Client: The target is the 3'(2'),5'-bisphosphate nucleotidase CysQ: MRRRVSIDLAALLLPIARQAGDAIMSIYSSGQSGVREKADHSPVTEADLAAHVVLTNALGSLSPGYPVVSEEDERSLAHRNGSGRFWLIDPLDGTKEFIARNGEFTVNIALIDQGRSVLGVVYAPAIDCMYWGGAGLGAFRETAAGTQPIEVSAAEPDDGCRVVASKSHLNEETQAFIERLGSVSLIQAGSSLKFCRVAEGVADIYPRLAPTCEWDTAAAQAVLEGAGGVVLDREGNPLRYGKPDVLNPSFVAARNAVLIPA

The starting minibinder is: MIIEGEDYTIYANPYVKRGKEYFAVVVLYRDPDDPDYDGKTKKVVVRADVEKGEPEVLFRPKKKRAKELAELAEEIINEYLEKVR

A model of the two together, with the target as the first chain:
Amino acid sequence: MRRRVSIDLAALLLPIARQAGDAIMSIYSSGQSGVREKADHSPVTEADLAAHVVLTNALGSLSPGYPVVSEEDERSLAHRNGSGRFWLIDPLDGTKEFIARNGEFTVNIALIDQGRSVLGVVYAPAIDCMYWGGAGLGAFRETAAGTQPIEVSAAEPDDGCRVVASKSHLNEETQAFIERLGSVSLIQAGSSLKFCRVAEGVADIYPRLAPTCEWDTAAAQAVLEGAGGVVLDREGNPLRYGKPDVLNPSFVAARNAVLIPA
Amino acid sequence: MIIEGEDYTIYANPYVKRGKEYFAVVVLYRDPDDPDYDGKTKKVVVRADVEKGEPEVLFRPKKKRAKELAELAEEIINEYLEKVR
Repeated sequence: MRRRVSIDLAALLLPIARQAGDAIMSIYSSGQSGVREKADHSPVTEADLAAHVVLTNALGSLSPGYPVVSEEDERSLAHRNGSGRFWLIDPLDGTKEFIARNGEFTVNIALIDQGRSVLGVVYAPAIDCMYWGGAGLGAFRETAAGTQPIEVSAAEPDDGCRVVASKSHLNEETQAFIERLGSVSLIQAGSSLKFCRVAEGVADIYPRLAPTCEWDTAAAQAVLEGAGGVVLDREGNPLRYGKPDVLNPSFVAARNAVLIPA
Repeated sequence: MIIEGEDYTIYANPYVKRGKEYFAVVVLYRDPDDPDYDGKTKKVVVRADVEKGEPEVLFRPKKKRAKELAELAEEIINEYLEKVR
């Protein structure tokens, strides 16, 4: 019998995400200290590999077993299909954030079912902040202070809009989109945490008019949809997974579709 | 593959990156008997390019326990390499 997607399944993922986070933080906290036989590997590359190995094994041990698709393993890409179930992971998102040591890099775990991301976990180990959720399941944030449900902002329509964008830079297309929103305030965040800022109600919209891969968005989309938000391509459709091409179309993540200009 | 010990867990997988096949072993461990123990999980990472057949330590702490766990990881890699050759 196929296991139902539920909060009980999410509970199995949280310790797995923490184990991957421990692997990342062991290197992150150490910096350059330790013994390396080859000096040509960077700490971020080692952290990413370690998280990948931990996640792949831990998810592979769950029952029922689904294939694990990882950015770090080209062989695993063959398991992506639009009609089945598979885990889709990005073991370490936010290489720039890791190198900059700002704490805004994440572990990402998604369950894909029939082309949709139905359950997601986003874990930022350096700031000890865990997000999880899925459409119909709600969304949650866990910190040292405990676990709380989260939802998108319920703010009344007004003349201001809180836009979350990359800490790096905005391309011209994204900047033009932001200008169409009128009066905005900008919030910067790294990695998949941009989705989580909308999910927890501290931002209203995250436009990404630039390439991403399926593993960059899957976990965070499930969290945002669980919080009541949307992640839509430029034709108004939710992002889909297990496509022949791993590249996502441009998308806008928002607390409400009404905020997205036509 | 997962192998669990009292104060460590070993994870091991083959994978393919940039067209090359690798086998990697990650050991997450704690060493409460270390006089410098800070309560935090430590990591050893060992990998082999399957074609070249030689394990390499990508990272370990400068501690006796980490060296022992790296040697165990190399044994696991060598067992895998013998099975696939």

Consultant: All structures and outcomes here are computed predictions, and none is measured in a lab.

Client: What happens when the binder takes Asn13Gln, Lys17His and Arg60Val?

Consultant: Predicted binding is weaker. On strand 2, Gln13 keeps the hydrogen bond to target Asn57, but His17 gives up lysine's salt bridge with target Glu72. Loop residue 60 still touches target Val35 but loses their backbone hydrogen bond. Either loss could matter, and the starting design stays.

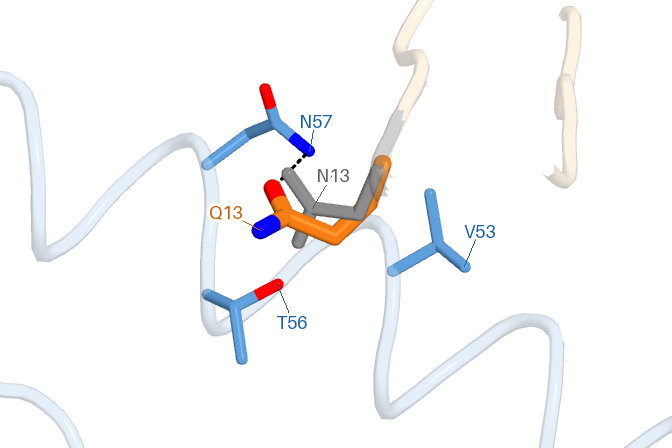
Binder Asn13Gln, with the old side chain gray and the new one orange, beside target Val53, Thr56 and Asn57 in blue. These views use one predicted model apiece and draw its polar contacts as dashes; the text follows the consensus of the predictions, so the two can differ.

Client: What about Leu58Ile, on strand 5?

Consultant: It scores about the same. Both side chains rest against target His41, and isoleucine also reaches target Glu46. These similarly sized hydrophobic residues seem interchangeable here, so Leu58 stays.

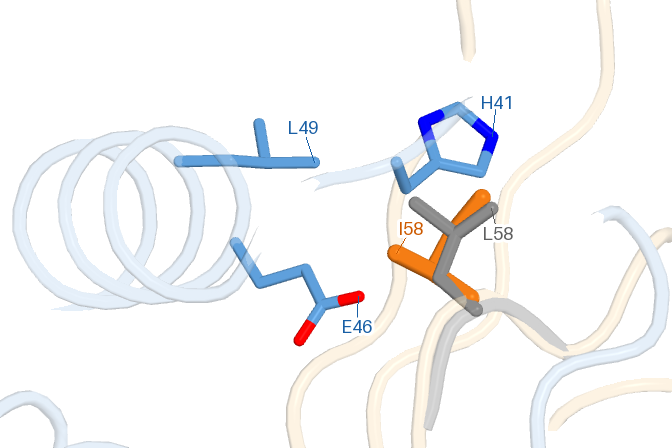
Binder Leu58Ile beside target His41, Glu46 and Leu49.

Client: And Ala12Val, Leu58Phe and Phe59Glu together?

Consultant: That variant is inferior by the score and is dropped. Val12 keeps its backbone hydrogen bond to target Asn57, and Phe58 adds contact with target Glu46 and Leu49. However, the Phe59 ring no longer covers target Ile27, Gly34 and Arg36, and its replacement sits near the negative Glu46. Lost packing and repulsion are plausible causes, though the mutations are not separated.

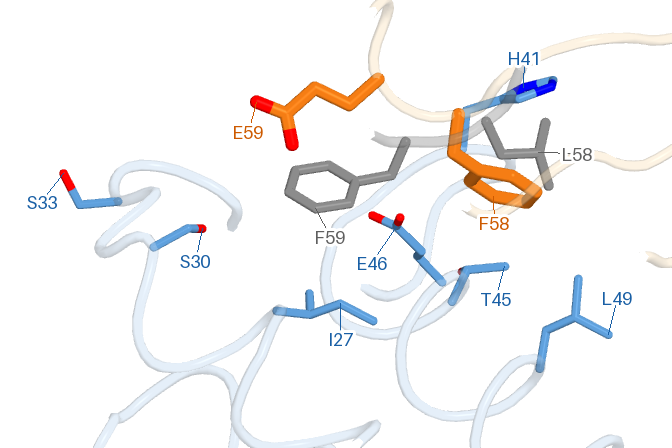
Binder Leu58Phe and Phe59Glu with target Ile27, His41, Glu46 and Leu49.

Client: How does Val26Gln fare on strand 3?

Consultant: It scores far below the best design so far. Val26 sits against Ala50 and Val53 on a target helix, and a longer, polar side chain probably suits that nonpolar patch poorly. The variant cannot be placed reliably, so its contacts are unknown.

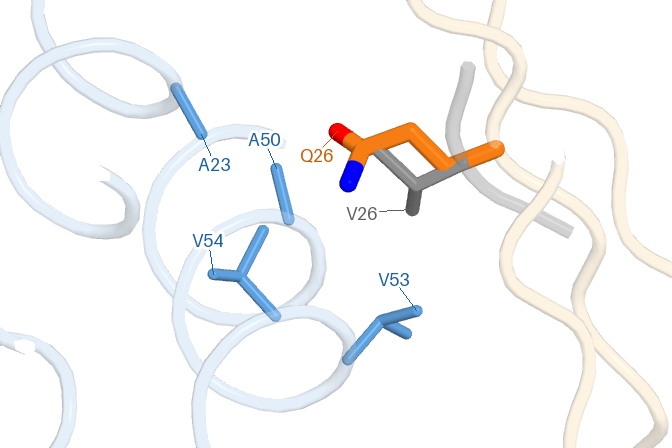
Binder Val26Gln near target Ala23, Ala50, Val53 and Val54.

Client: What comes of Tyr15Phe, Phe59Tyr and Arg60Lys?

Consultant: Predicted binding is essentially unchanged, and none is kept. Phe15 retains contact with target Leu49 and Asp73, Tyr59 still covers target Ile27 and Gly34, and Lys60 preserves the backbone hydrogen bond with target Val35. Conserving the rings and the positive charge apparently conserves most of their function.

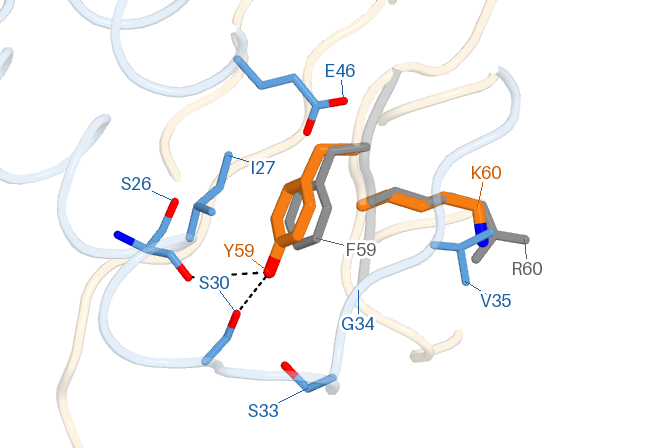
Binder Phe59Tyr and Arg60Lys beside target Ile27, Gly34 and Val35.

Client: The next round combines Val16Lys, Lys17Asn and Glu56Leu.

Consultant: Predicted binding is much weaker, with no dependable arrangement of the complex. Beforehand, Val16 lies against target Glu74 and Arg75, while Lys17 and Glu56 form salt bridges with target Glu72 and Lys38, respectively. Removing both charges while putting lysine near an arginine could explain the drop, but no single mutation can be blamed.

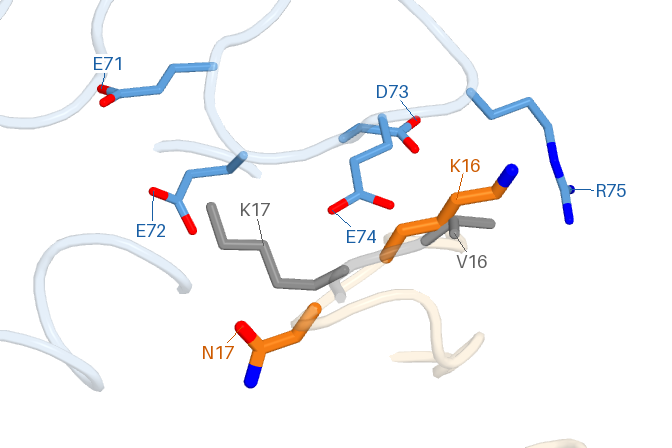
Binder Lys17Asn and Val16Lys, overlaid on the earlier design's pose, with target Glu72, Glu74 and Arg75.

Client: What does Val26Trp do?

Consultant: It is far inferior by the score, and its position on the target is uncertain. Tryptophan is hydrophobic but probably too bulky for valine's place against target Ala50 and Val53. Together with the glutamine result, this suggests that the site needs something small.

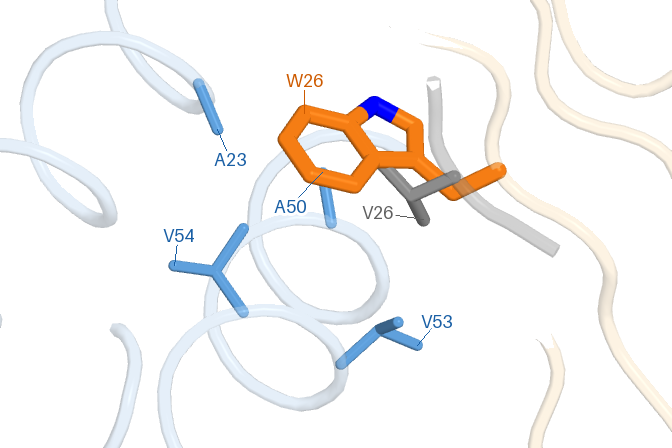
Binder Val26Trp near target Ala23, Ala50, Val53 and Val54.

Client: And Tyr11Phe, on strand 2?

Consultant: Predicted binding is stronger, making this the best design so far. The ring still lies against target Val53, Val54 and Asn57, while the hydrogen bond to target Gln19 disappears with the hydroxyl. Perhaps this largely nonpolar spot prefers a plain ring, though the contacts alone do not explain the gain. Phe11 is carried forward.

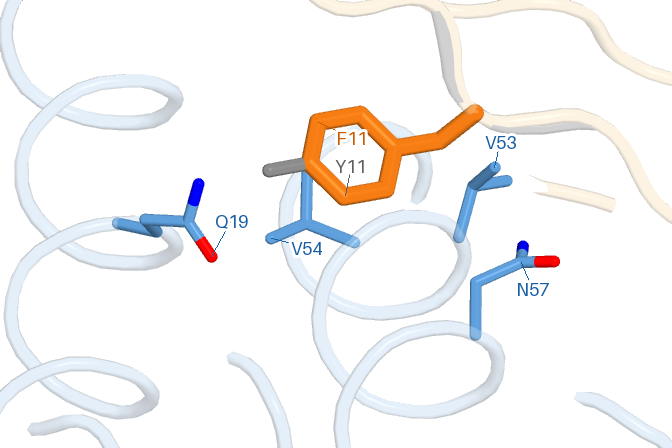
Binder Tyr11Phe with target Gln19, Val53, Val54 and Asn57.

Client: On that background, what about Lys62Asp?

Consultant: The score hardly moves, so Lys62 stays. This loop residue loses contact with target Gly34 but still touches target Val35. Neither partner is charged, which may be why reversing the charge matters little.

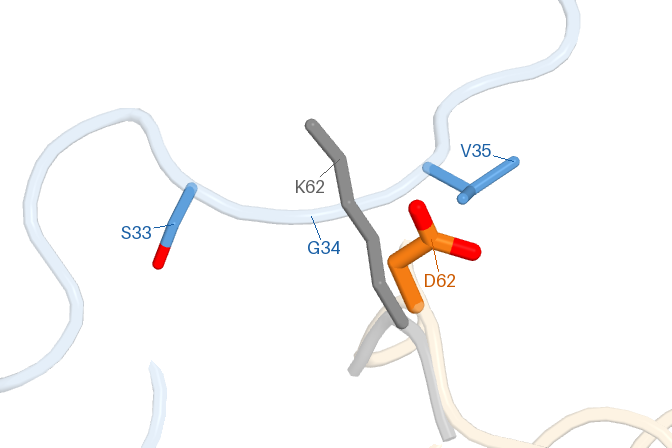
Binder Lys62Asp beside target Ser33, Gly34 and Val35.

Client: How does Val16Asn compare?

Consultant: It scores below the best design so far. The backbone hydrogen bonds to target Asp73 and Glu74 survive, as does contact with target Arg75, but packing against that glutamate is lost. Valine's branched, nonpolar side chain probably fits better and may also steady strand 2.

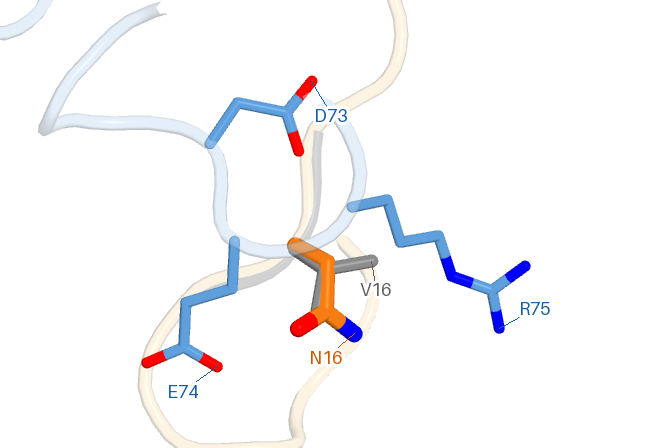
Binder Val16Asn with target Asp73, Glu74 and Arg75.

Client: What follows from Leu28Val, Phe59Leu and Arg60Asn?

Consultant: Much weaker predicted binding, and no trustworthy placement. In the best design so far, Leu28 on strand 3 touches target Ala23, Phe59 spans target Ile27, Ser30, Gly34 and Arg36, and Arg60 pairs with target Val35. Shrinking all three may leave these surfaces poorly covered, but their shares are unknown.

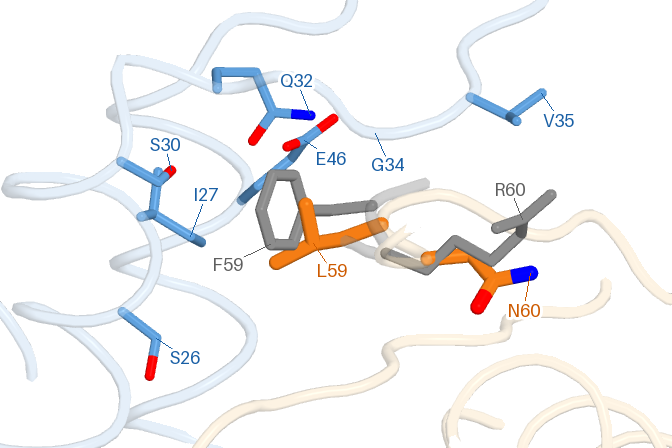
Binder Phe59Leu and Arg60Asn near target Ile27, Ser30, Gly34 and Val35.

Client: And Ala24Ile, Arg47His and Arg60Phe?

Consultant: This set is inferior by the score. On strand 3, residue 24 shifts from target Leu49 to Val53. On strand 4, His47 only grazes target His41, to which the longer arginine makes a hydrogen bond. Phe60 keeps the backbone pairing with target Val35, but nearby binder Val57 loses a hydrogen bond to target Glu37. These lost bonds may contribute.

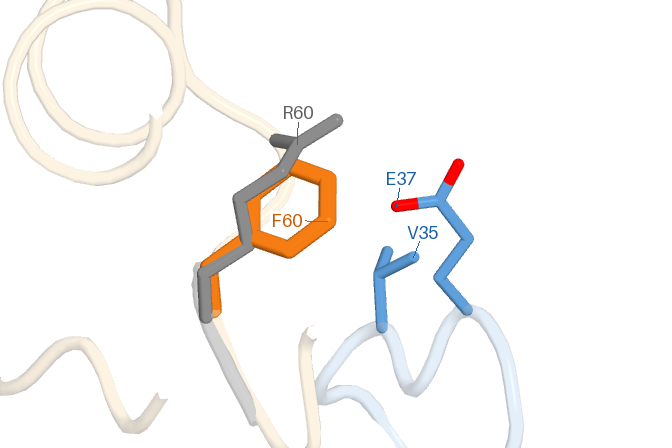
Binder Arg60Phe beside target Val35 and Glu37.

Client: What about Lys43Ala, Lys52Asp and Phe59Tyr?

Consultant: That variant scores far above the best design so far, and all three are carried forward. Tyr59 keeps the ring's contacts, adds target Glu46 and hydrogen-bonds to the backbone of target Ser26. On strand 4, Ala43 still touches target Ala23 but gives up lysine's packing against target Ser26, Ile27 and Ala50, possibly making room for the tyrosine. Loop residue Asp52 has no steady contact, but the mutation removes a positive charge near target Lys38. Since Phe59Tyr also appears in an earlier, neutral round, the gain may come from the other mutations or from the combination.

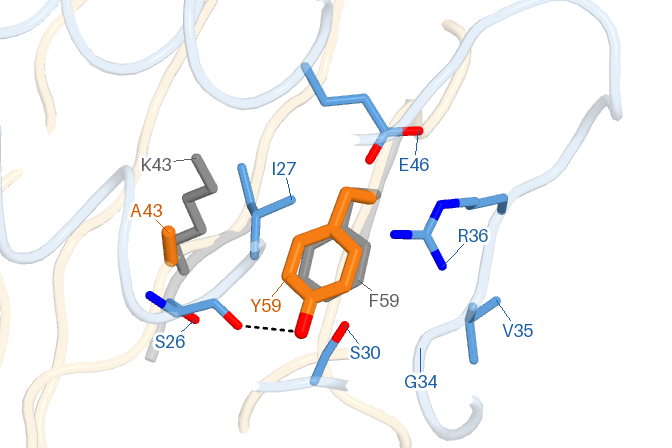
Binder Phe59Tyr and Lys43Ala with target Ser26, Ile27, Ser30 and Glu46.

Client: How does Asn13Gly fare?

Consultant: It is about level by the score, so Asn13 stays. Glycine loses the hydrogen bond to target Asn57 and only brushes that residue. The bond seems dispensable, perhaps because the backbones of binder Met1 and Ala12 also engage Asn57.

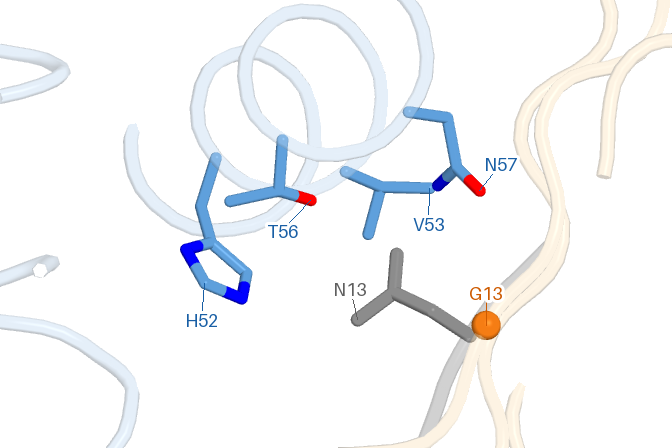
Binder Asn13Gly near target His52, Val53, Thr56 and Asn57.

Client: Which design is best overall?

Consultant: The one carrying Tyr11Phe, Lys43Ala, Lys52Asp and Phe59Tyr, whose predicted binding is far stronger than the starting design's and whose interface is confidently modelled: MIIEGEDYTIFANPYVKRGKEYFAVVVLYRDPDDPDYDGKTKAVVVRADVEDGEPEVLYRPKKKRAKELAELAEEIINEYLEKVR

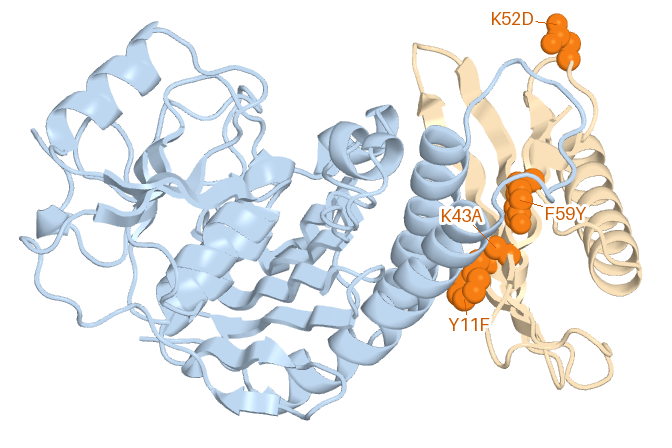
The whole final complex, with the target pale blue, the binder pale orange and side chains that differ from the start as orange spheres.

Client: So what does this target want from a binder?

Consultant: The predictions favor a sheet that lays nonpolar side chains against the target's helices: a small valine at binder position 26 facing target Ala50 and Val53, and phenylalanine at 11 facing target Val53 and Val54. They also favor an aromatic ring at 59 over target Ile27 and Gly34, best as tyrosine alongside Ala43 and Asp52.

Around that core, the preferred design bonds its backbone to target Val35, Glu37, Asn57, Asp73 and Glu74, with valine preferred over asparagine at binder position 16. It also pairs binder Lys17 and Glu21 with target Glu72 and Arg75, though neither salt bridge is tested alone. Binder positions 13, 58 and 62 tolerate some change.

The clearest thing to avoid is a long or bulky side chain at 26. With less certainty, because those mutations come in groups, the predictions also argue against losing the ring at 59 or the positive charge at 17 or 60.